# Reading a Binding Surface: A Minibinder on a Nucleotidyltransferase Domain

## The surface being covered

The patch of target beneath this binder is mixed in character. Acidic side chains and a lysine lie on neighboring strands, aromatic and greasy side chains rise from the loops around them, and a helix at one edge offers a tryptophan. The target is a nucleotidyltransferase domain-containing protein from Planctomycetota, and the binder is a 68-residue helical minibinder. Nothing here is measured: the structures are predicted, and the effect of each sequence change is inferred from how well a structure prediction model rates the resulting interface.

Target sequence: MNGDDVVRRVIDGLDRIGVDYMVVGSYASNAWGRPRGSYDADLVVRTSEADTRRIREEFQDEFALEPEALARDLAAGRMFNLIPRSGYFKVDLIPLRDTEFAREEFSRRRRVSALGREVFMASPEDTILSKLDWYRKGNQVSARQVEDARDIYTLQRSALNEAYLDEWAHKLGIEDALARVRA

Starting binder sequence: SLEETREIIKKAGARIRELLKDKNPDMREVFALEKLIKDLAVAAGNQELTRLMFDADNAVKKKIKYPN

Structure prediction before any mutation:
């Protein structure tokens, strides 16, 4: 089972058990910008306490997971991995954070055709903003994050909400990074 | 050799975790070590080394990108 098949399987499972999700990170960047290979996928998930059991029951046969670790990590708002028992790929389940940006990003998620189905994905604006916020948190060292954001900006330019980008670049303190993306 | 590769990855991973203990980690060194681990694990195509690559990725994501 290749990486795309693993991601599709996880999304199918989340839909089956009714867990809301959004594809973020490299898979979102690939959808809006220039594709590149990846050994993981990141999914923001909105979960309740009851969802821990549903996730375990849905995935435990195909994925290596520890039920107690799953429950503990999700309850604490920590990222949890789904790693296929026979594969070299991981899907990161990232609990939706209680911040203004995280809630805004999740509410704006787009339905897109990817992975042979319709999936929910972070908007191109929010993917740019997230890449640049990650760049800032990484002490502005990772040129890859700026490159990914610039590719998205260039390819999606005519459809992007520029005022929204400006507003959130200000709120997140990444105005300089956004200016570099636009240059 | 595979054993030499494993030792390099393990040392690089330990160094990443040590660097991330700092309030303001040297992210240049962290990302360089991550790239080293990834390149070696991918070249090896080995499940154990792939898991070590995931551990390094998780350490960085949990500390910097998705902290709690």

Two binder helices do most of the touching. On helix 2, Met27, Arg28 and Phe31 lie near the target's Trp134, Gly138, Asn139 and Val141, while Lys38 and Val42 pack on its Tyr39. On helix 3, Phe54 sits among the target's Ile83, Tyr88, Phe89 and Lys90. Asp57 pairs with Lys90, and Lys61 pairs with Asp40, Asp42 and Asp92. Further along, Val60, Ile64 and Lys65 reach Trp134, and the tail begins at Tyr66.

Each variant below is made from the best design so far, called the incumbent. The starting design is the first to hold that place.

## Helix 3 along Trp134 and Lys90, with the start of helix 2

Ile64→Phe, when placed in the incumbent, is predicted to shift binding to the target favorably. Ile64 packs on the target's Trp134 and Lys137; Phe64 packs on Trp134 alone, and a backbone hydrogen bond from the binder's Pro25 to the target's Asn139 disappears. The contact list gets shorter, so it doesn't explain the gain. One possible reason is that an aromatic ring offers a broad, flat face to the tryptophan. Phe64 is carried forward.

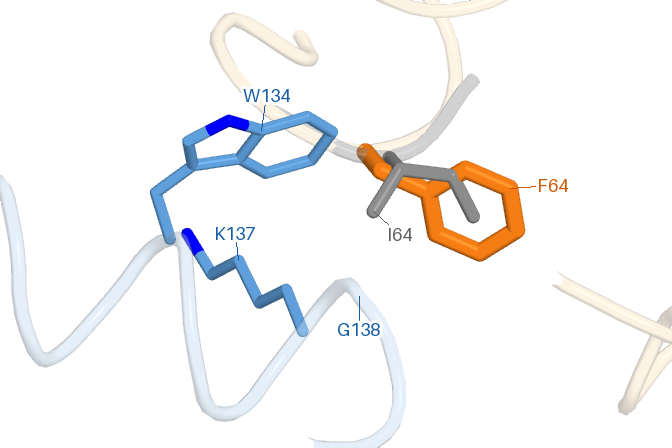
Ile64→Phe beside the target's Trp134, Lys137 and Gly138, with the old side chain in gray, the new one in orange and the target's residues in blue. The close-ups each come from a single predicted structure, whose polar contacts are dashed; the description keeps to bonds found in a majority of the models.

The binder is changed by Phe54→Tyr + Asp57→Thr + Val60→Asn. What follows for predicted binding is severe impairment, and the incumbent stays. Before the change, Phe54 packs on the target's Ile83, Phe89 and Lys90, Asp57 forms a salt bridge with Lys90, and Val60 packs on Trp134. The model reaches no trustworthy placement for the variant, so its new contacts can't be read. Thr57 has no charge to offer Lys90, which may contribute, but three changes made together can't be told apart.

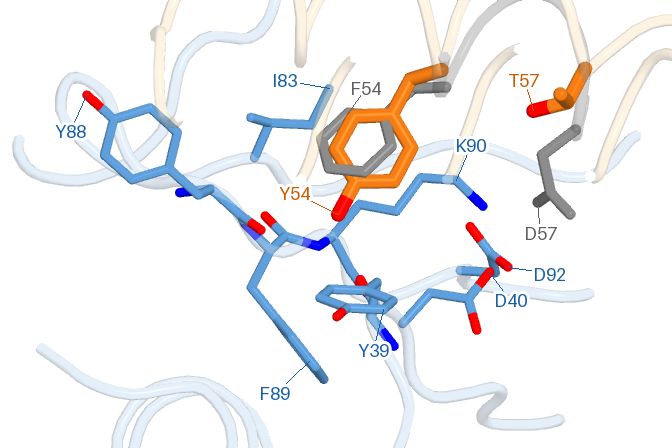
Phe54→Tyr and Asp57→Thr, with the variant laid onto the earlier design's pose, near the target's Ile83, Lys90 and Asp92.

Modeling suggests that, upon Met27→Gln + Val60→Glu + Phe64→Arg, the binder loses a great deal of affinity for the target. The incumbent is kept. Met27 packs on the target's Gly138 and Asn139, while Val60 and Phe64 both pack on Trp134. Again the variant has no reliable predicted pose. All three changes replace a nonpolar side chain with a polar or charged one, and that shared loss of greasy surface is a reasonable suspect, though no single change can be blamed.

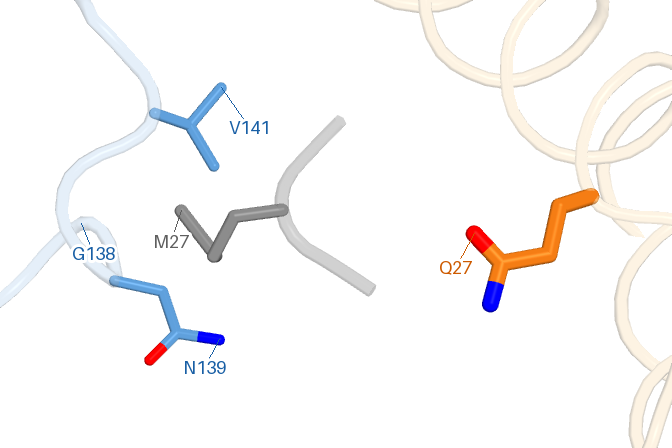
Met27→Gln, with the variant laid onto the earlier design's pose, near the target's Gly138, Asn139 and Val141.

## Position 54, among Ile83, Tyr88, Phe89 and Lys90

Relative to the incumbent, Phe54→Tyr makes the binder a far poorer predicted binder of the target, so Phe54 remains. This variant isolates one of the changes seen earlier. Tyr54 still packs on the target's Ile83, Phe89 and Lys90, and its side chain even adds hydrogen bonds to the backbone of Tyr88, Phe89 and Lys90. The binder's Phe31 also gains contact with Ser142. Nearby, however, binder Gln47 loses its packing on Tyr88 and its hydrogen bond to the backbone of Arg85, and binder Arg51 loses Ile83. The added hydroxyl may cost more in this largely greasy setting than its hydrogen bonds repay.

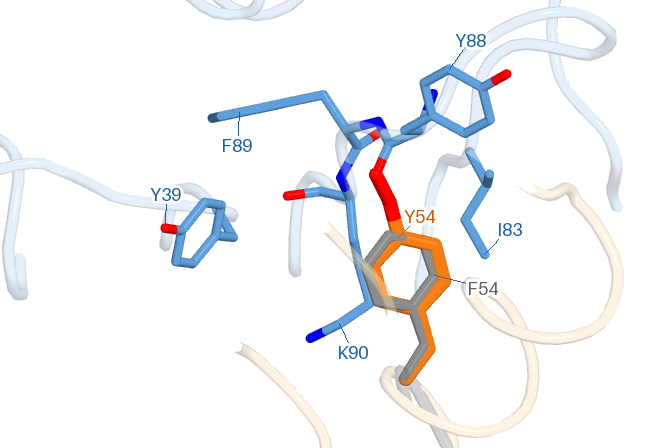
Phe54→Tyr near the target's Tyr39, Ile83, Tyr88, Phe89 and Lys90.

Flagging Phe31→Ser + Phe54→Tyr + Lys62→Ser: probably much looser than the incumbent, by the model's estimate, and not carried forward. Phe31 packs on the target's Trp134, Gly138 and Val141, whereas Ser31 keeps only a marginal touch on Val141. Lys62 packs on Met79, and Ser62 scarcely reaches it. Tyr54 again forms side-chain hydrogen bonds to the target's backbone, at Tyr88 and Phe89, while Gln47's bond to Arg85 and Asp57's packing on Lys90 are lost. Since the tyrosine alone is already predicted to be very costly, the share owed to the two serines stays unknown.

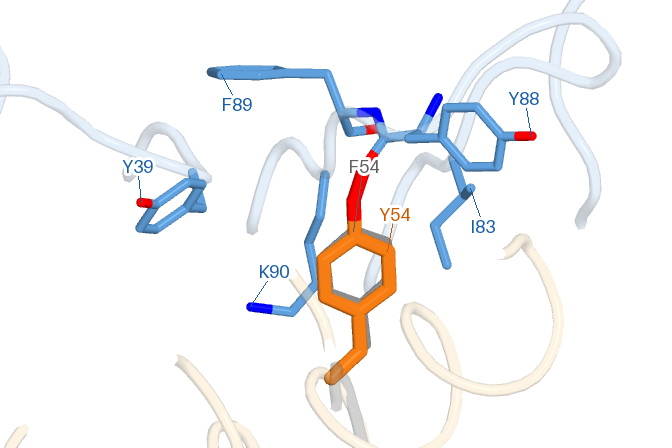
Phe54→Tyr, from the variant that also carries Phe31→Ser and Lys62→Ser, near the target's Ile83, Tyr88, Phe89 and Lys90.

## The end of helix 3 and the tail

Ser1→Gly + Phe64→Ile + Lys65→Leu, when placed in the incumbent, is predicted to shift binding to the target favorably. Position 1 has no steady target contact before or after. Ile64, the starting residue restored, packs on the target's Trp134 and Lys137. Lys65 gives up a salt bridge with Asp42; Leu65 packs on Ile94 and Trp134, and its backbone hydrogen-bonds to Arg97. The binder's Tyr66 also shifts, leaving Ile94 to pack on Arg78 and bond to the backbone of Met79. Leucine's greasy side chain plausibly suits Ile94 and Trp134, but the three changes arrive together and none can claim the gain. All three are carried forward.

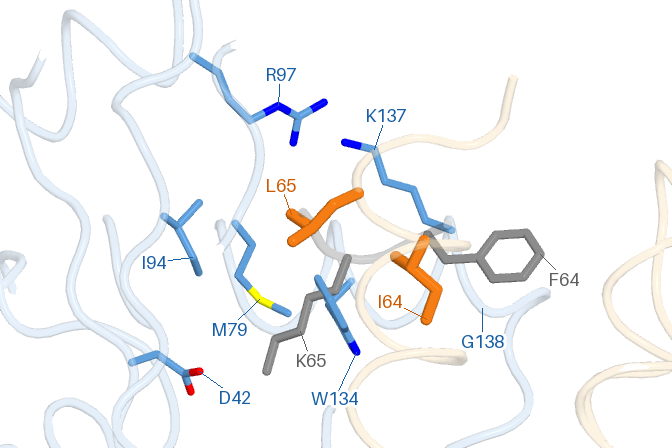
Phe64→Ile and Lys65→Leu near the target's Asp42, Ile94, Arg97, Trp134 and Lys137.

The binder is changed by Tyr66→Arg. What follows for predicted binding is severe impairment, and Tyr66 stays. In the incumbent, Tyr66 packs on the target's Arg78 and Met79, and its side chain hydrogen-bonds to the backbone of Met79. Arg66 has no steady target contact, and the whole binder is predicted to sit differently. Placing a positive charge beside the target's own Arg78 may be part of the problem.

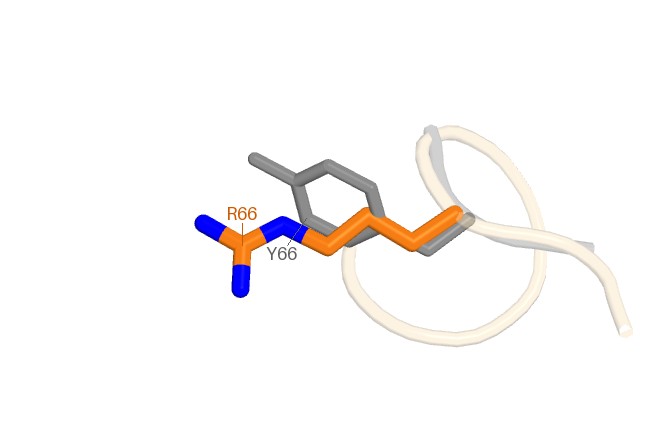
Tyr66→Arg, with the earlier binder laid onto the variant's pose; no target residue is close enough to be drawn.

## Around Tyr39 and Tyr88

Modeling suggests that, upon Val42→Tyr + Asn46→Asp + Arg51→Glu, the binder loses affinity for the target. The incumbent stands. Tyr42 packs on the target's Tyr39 just as Val42 does, and residue 46 makes only a glancing contact with Tyr88 in either form. Arg51 packs on Ile83, but Glu51 has no steady contact. Elsewhere, the binder's Lys38 and Met53 lose Tyr39 and Arg28 loses Val141, while Asn58 gains a hydrogen bond to Lys90. The bulkier Tyr42 may crowd its neighbors off Tyr39, though the combination leaves this open.

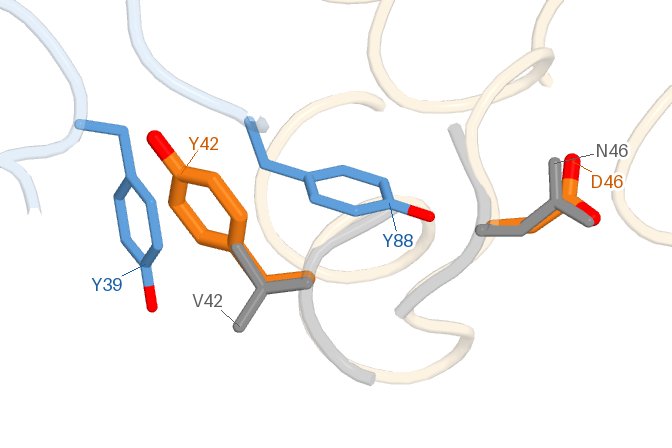
Val42→Tyr and Asn46→Asp near the target's Tyr39 and Tyr88.

Relative to the incumbent, Val42→Ile + Phe54→His + Lys62→Leu makes the binder a poorer predicted binder of the target, and none of the three is kept. Ile42 still packs on the target's Tyr39, and Leu62 still packs on Met79. The visible difference is at position 54: Phe54 packs on Ile83, Tyr88, Phe89 and Lys90, while His54 packs on Lys90 only and hydrogen-bonds through its side chain to the backbone of Tyr88. Asn58 gains a bond to Lys90. Histidine is smaller and more polar than phenylalanine, a likely but unisolated source of the loss.

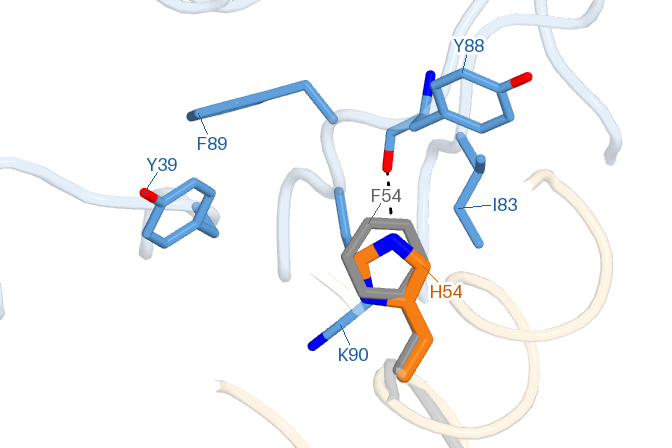
Phe54→His near the target's Tyr39, Ile83, Tyr88, Phe89 and Lys90.

Flagging Gly45→Ile: probably much looser than the incumbent, according to the model, so Gly45 stays. This residue lies in the loop between helices 2 and 3 and makes only slight contact with the target's Tyr88. The variant has no dependable predicted pose, so contacts can't explain the result. Glycine is the smallest and most flexible residue, and a bulky isoleucine may disturb the loop itself.

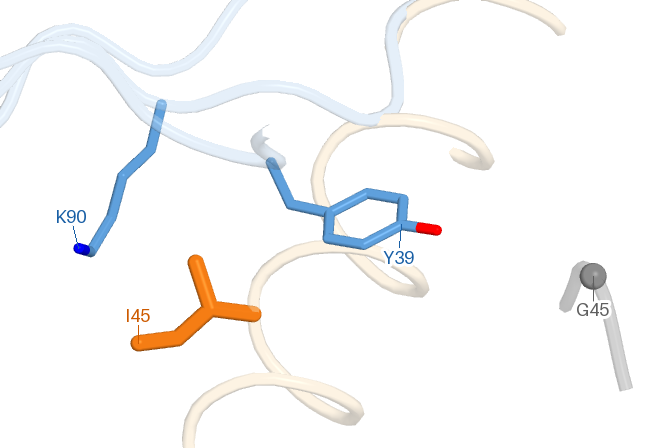
Gly45→Ile, with the variant laid onto the earlier design's pose, near the target's Tyr39 and Lys90.

Phe54→Glu, when placed in the incumbent, is predicted to shift binding to the target strongly in the unfavorable direction, and Phe54 is retained. Glu54 packs on the target's Lys90 but no longer on Ile83, Tyr88 or Phe89. Asn58 gains a hydrogen bond to Lys90. A negative charge near a lysine sounds attractive, yet a charged side chain is a poor substitute for a ring among greasy neighbors, which probably matters more here.

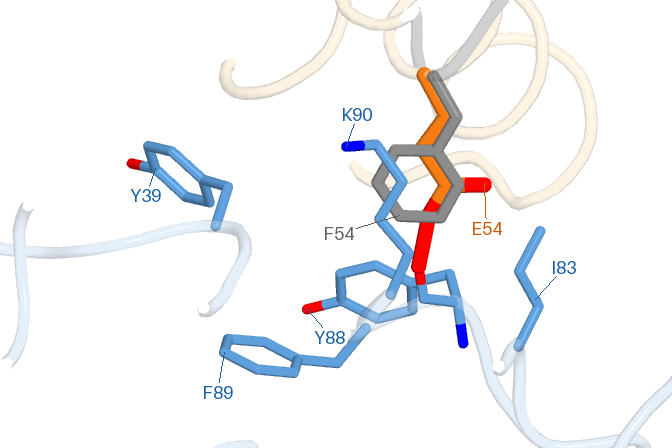
Phe54→Glu near the target's Tyr39, Ile83, Tyr88, Phe89 and Lys90.

## Helix 2 beside Val141

The binder is changed by Arg28→Lys. What follows for predicted binding is no clear net effect, so the incumbent keeps its arginine. Both side chains pack on the target's Val141, and no other contact is seen to change. With the local packing preserved, a near-even result is unsurprising.

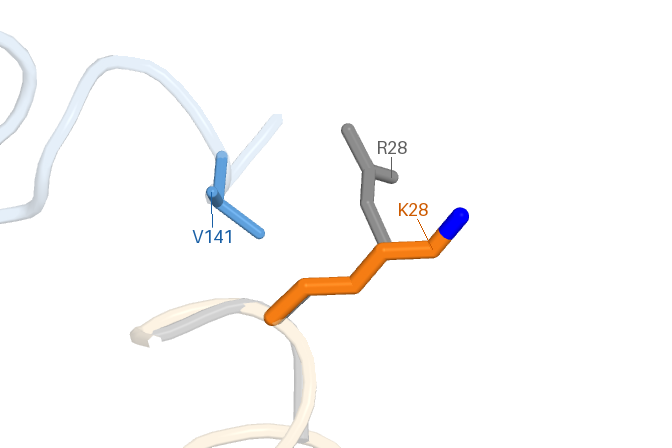
Arg28→Lys beside the target's Val141.

## Helix 3 from position 47 to position 65

Modeling suggests that, upon Asp57→Leu + Ile64→Met + Leu65→Val, the binder loses a great deal of affinity for the target. The incumbent remains. Leu57 still packs on the target's Lys90 but can't form Asp57's salt bridge. Met64 keeps Trp134 and Lys137 and adds Gly138. Val65 keeps its backbone hydrogen bond to Arg97 but loses the packing on Ile94 and Trp134. New hydrogen bonds appear from Gly45's backbone to Tyr88, between Asn58 and Lys90, and from Tyr66's side chain to the backbone of Gly77. The lost charge pairing and valine's shorter reach are both plausible causes, and they can't be separated.

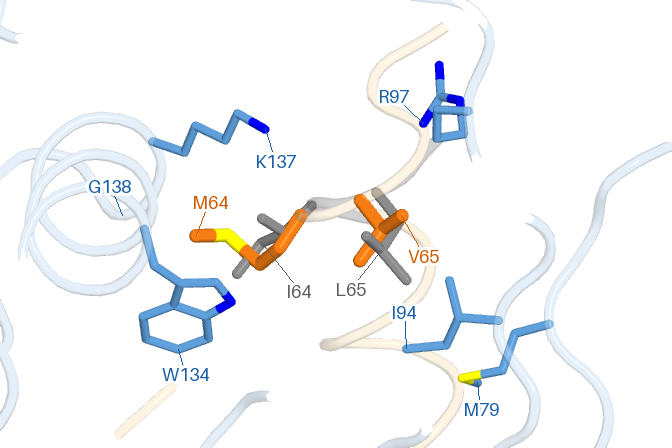
Ile64→Met and Leu65→Val near the target's Ile94, Arg97, Trp134, Lys137 and Gly138.

Relative to the incumbent, Phe54→Leu makes the binder a poorer predicted binder of the target, and Phe54 holds its place. Leu54 packs on the target's Lys90 only, giving up Ile83, Tyr88 and Phe89, and the binder's Asn58 loses its packing on Met79. Leucine is nonpolar too, so greasiness alone seems insufficient; the size and flatness of the ring probably count as well.

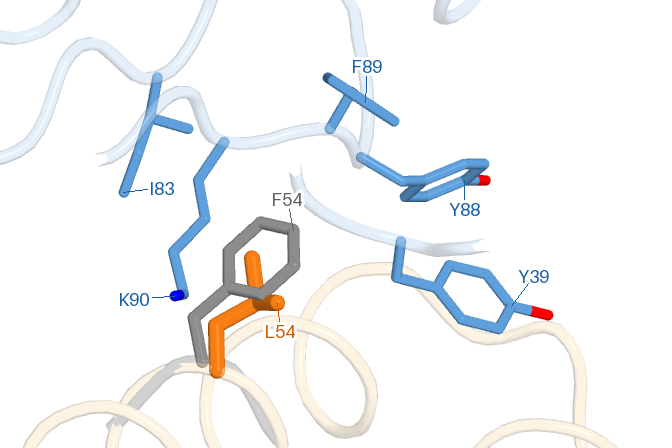
Phe54→Leu near the target's Tyr39, Ile83, Tyr88, Phe89 and Lys90.

Flagging Gln47→Tyr + Ile64→Trp + Leu65→Ile: probably much looser than the incumbent, as modeled, and not adopted. Tyr47 still packs on the target's Tyr88 but loses Gln47's side-chain hydrogen bond to the backbone of Arg85. Trp64 keeps Trp134 and Lys137, and its backbone adds a hydrogen bond to Lys137. Ile65 keeps Ile94 and the backbone bond to Arg97 but loses Trp134. The large tryptophan may fit poorly at the end of the helix, though the contacts neither show this nor settle which change matters.

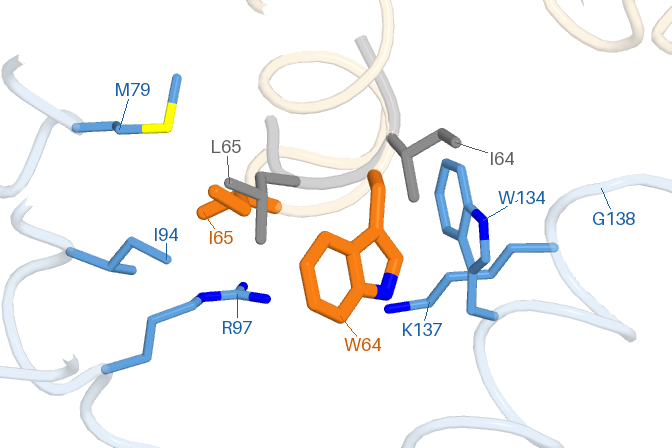
Ile64→Trp and Leu65→Ile near the target's Ile94, Arg97, Trp134 and Lys137.

## Helix 2 beside Val141, revisited

Arg28→Ala, when placed in the incumbent, is predicted to leave binding to the target about where it was, and Arg28 is kept. Even the small Ala28 packs on the target's Val141. Together with the lysine variant, this suggests that neither the length nor the charge of the arginine contributes much here.

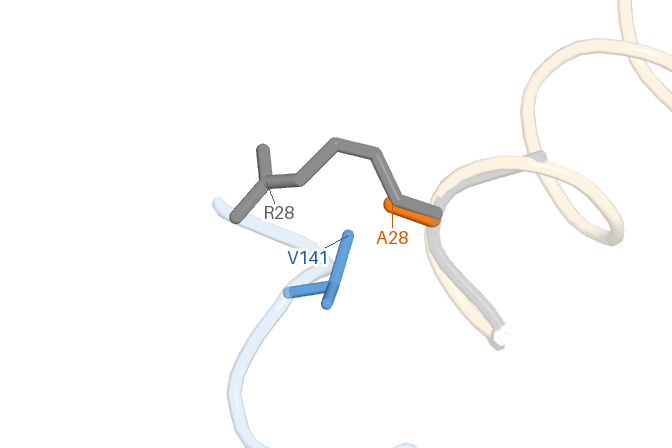
Arg28→Ala beside the target's Val141.

## The best design and what this target wants

The overall best is the incumbent that carries Gly1, Ile64 and Leu65. It differs from the starting design only by Ser1→Gly + Lys65→Leu, since position 64 has returned to isoleucine, and it is predicted to bind far better than the start.

Best binder sequence: GLEETREIIKKAGARIRELLKDKNPDMREVFALEKLIKDLAVAAGNQELTRLMFDADNAVKKKILYPN

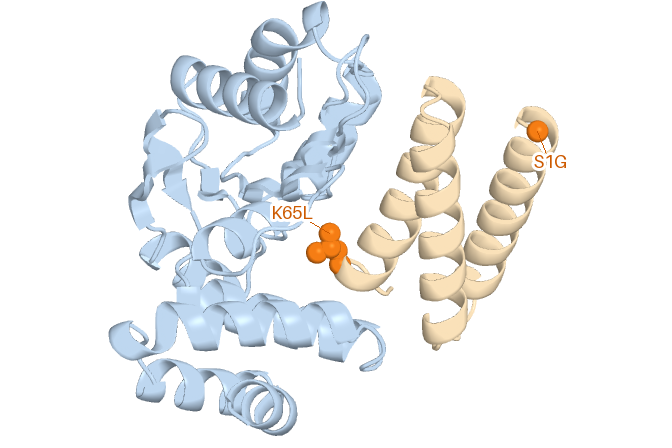
The whole final complex, with the target in pale blue, the binder in pale orange and the side chains that differ from the start as orange spheres.

The clearest lesson is at position 54. Among the target's Ile83, Tyr88, Phe89 and Lys90, the predictions favor phenylalanine: a ring that is both large and nonpolar. Tyrosine, glutamate and leucine each fare worse on their own, and histidine does so in company. New hydrogen bonds don't rescue the polar replacements.

Near Trp134 and Ile94, the predictions favor nonpolar side chains. Leu65 is part of a favorable combination, and the variants replacing it with valine or isoleucine fare far worse, though always alongside other changes. Position 64 is subtler: phenylalanine helps when Lys65 is present, while isoleucine belongs to the better design with Leu65. The two positions are best considered together.

Charge appears to belong in the middle of helix 3, where Asp57 faces Lys90 and Lys61 faces Asp40, Asp42 and Asp92. Losing Asp57 coincides with large predicted losses, but never in isolation, and Lys61 is untested. At the tail, Tyr66 is favored over arginine beside Arg78 and Met79.

Gly45 is best left small, although it hardly touches the target. Arg28, by contrast, tolerates lysine or alanine, which makes it a freer position. The predictions advise against putting polar groups into the greasy contacts, adding bulk to the loop, or judging a change by its count of hydrogen bonds.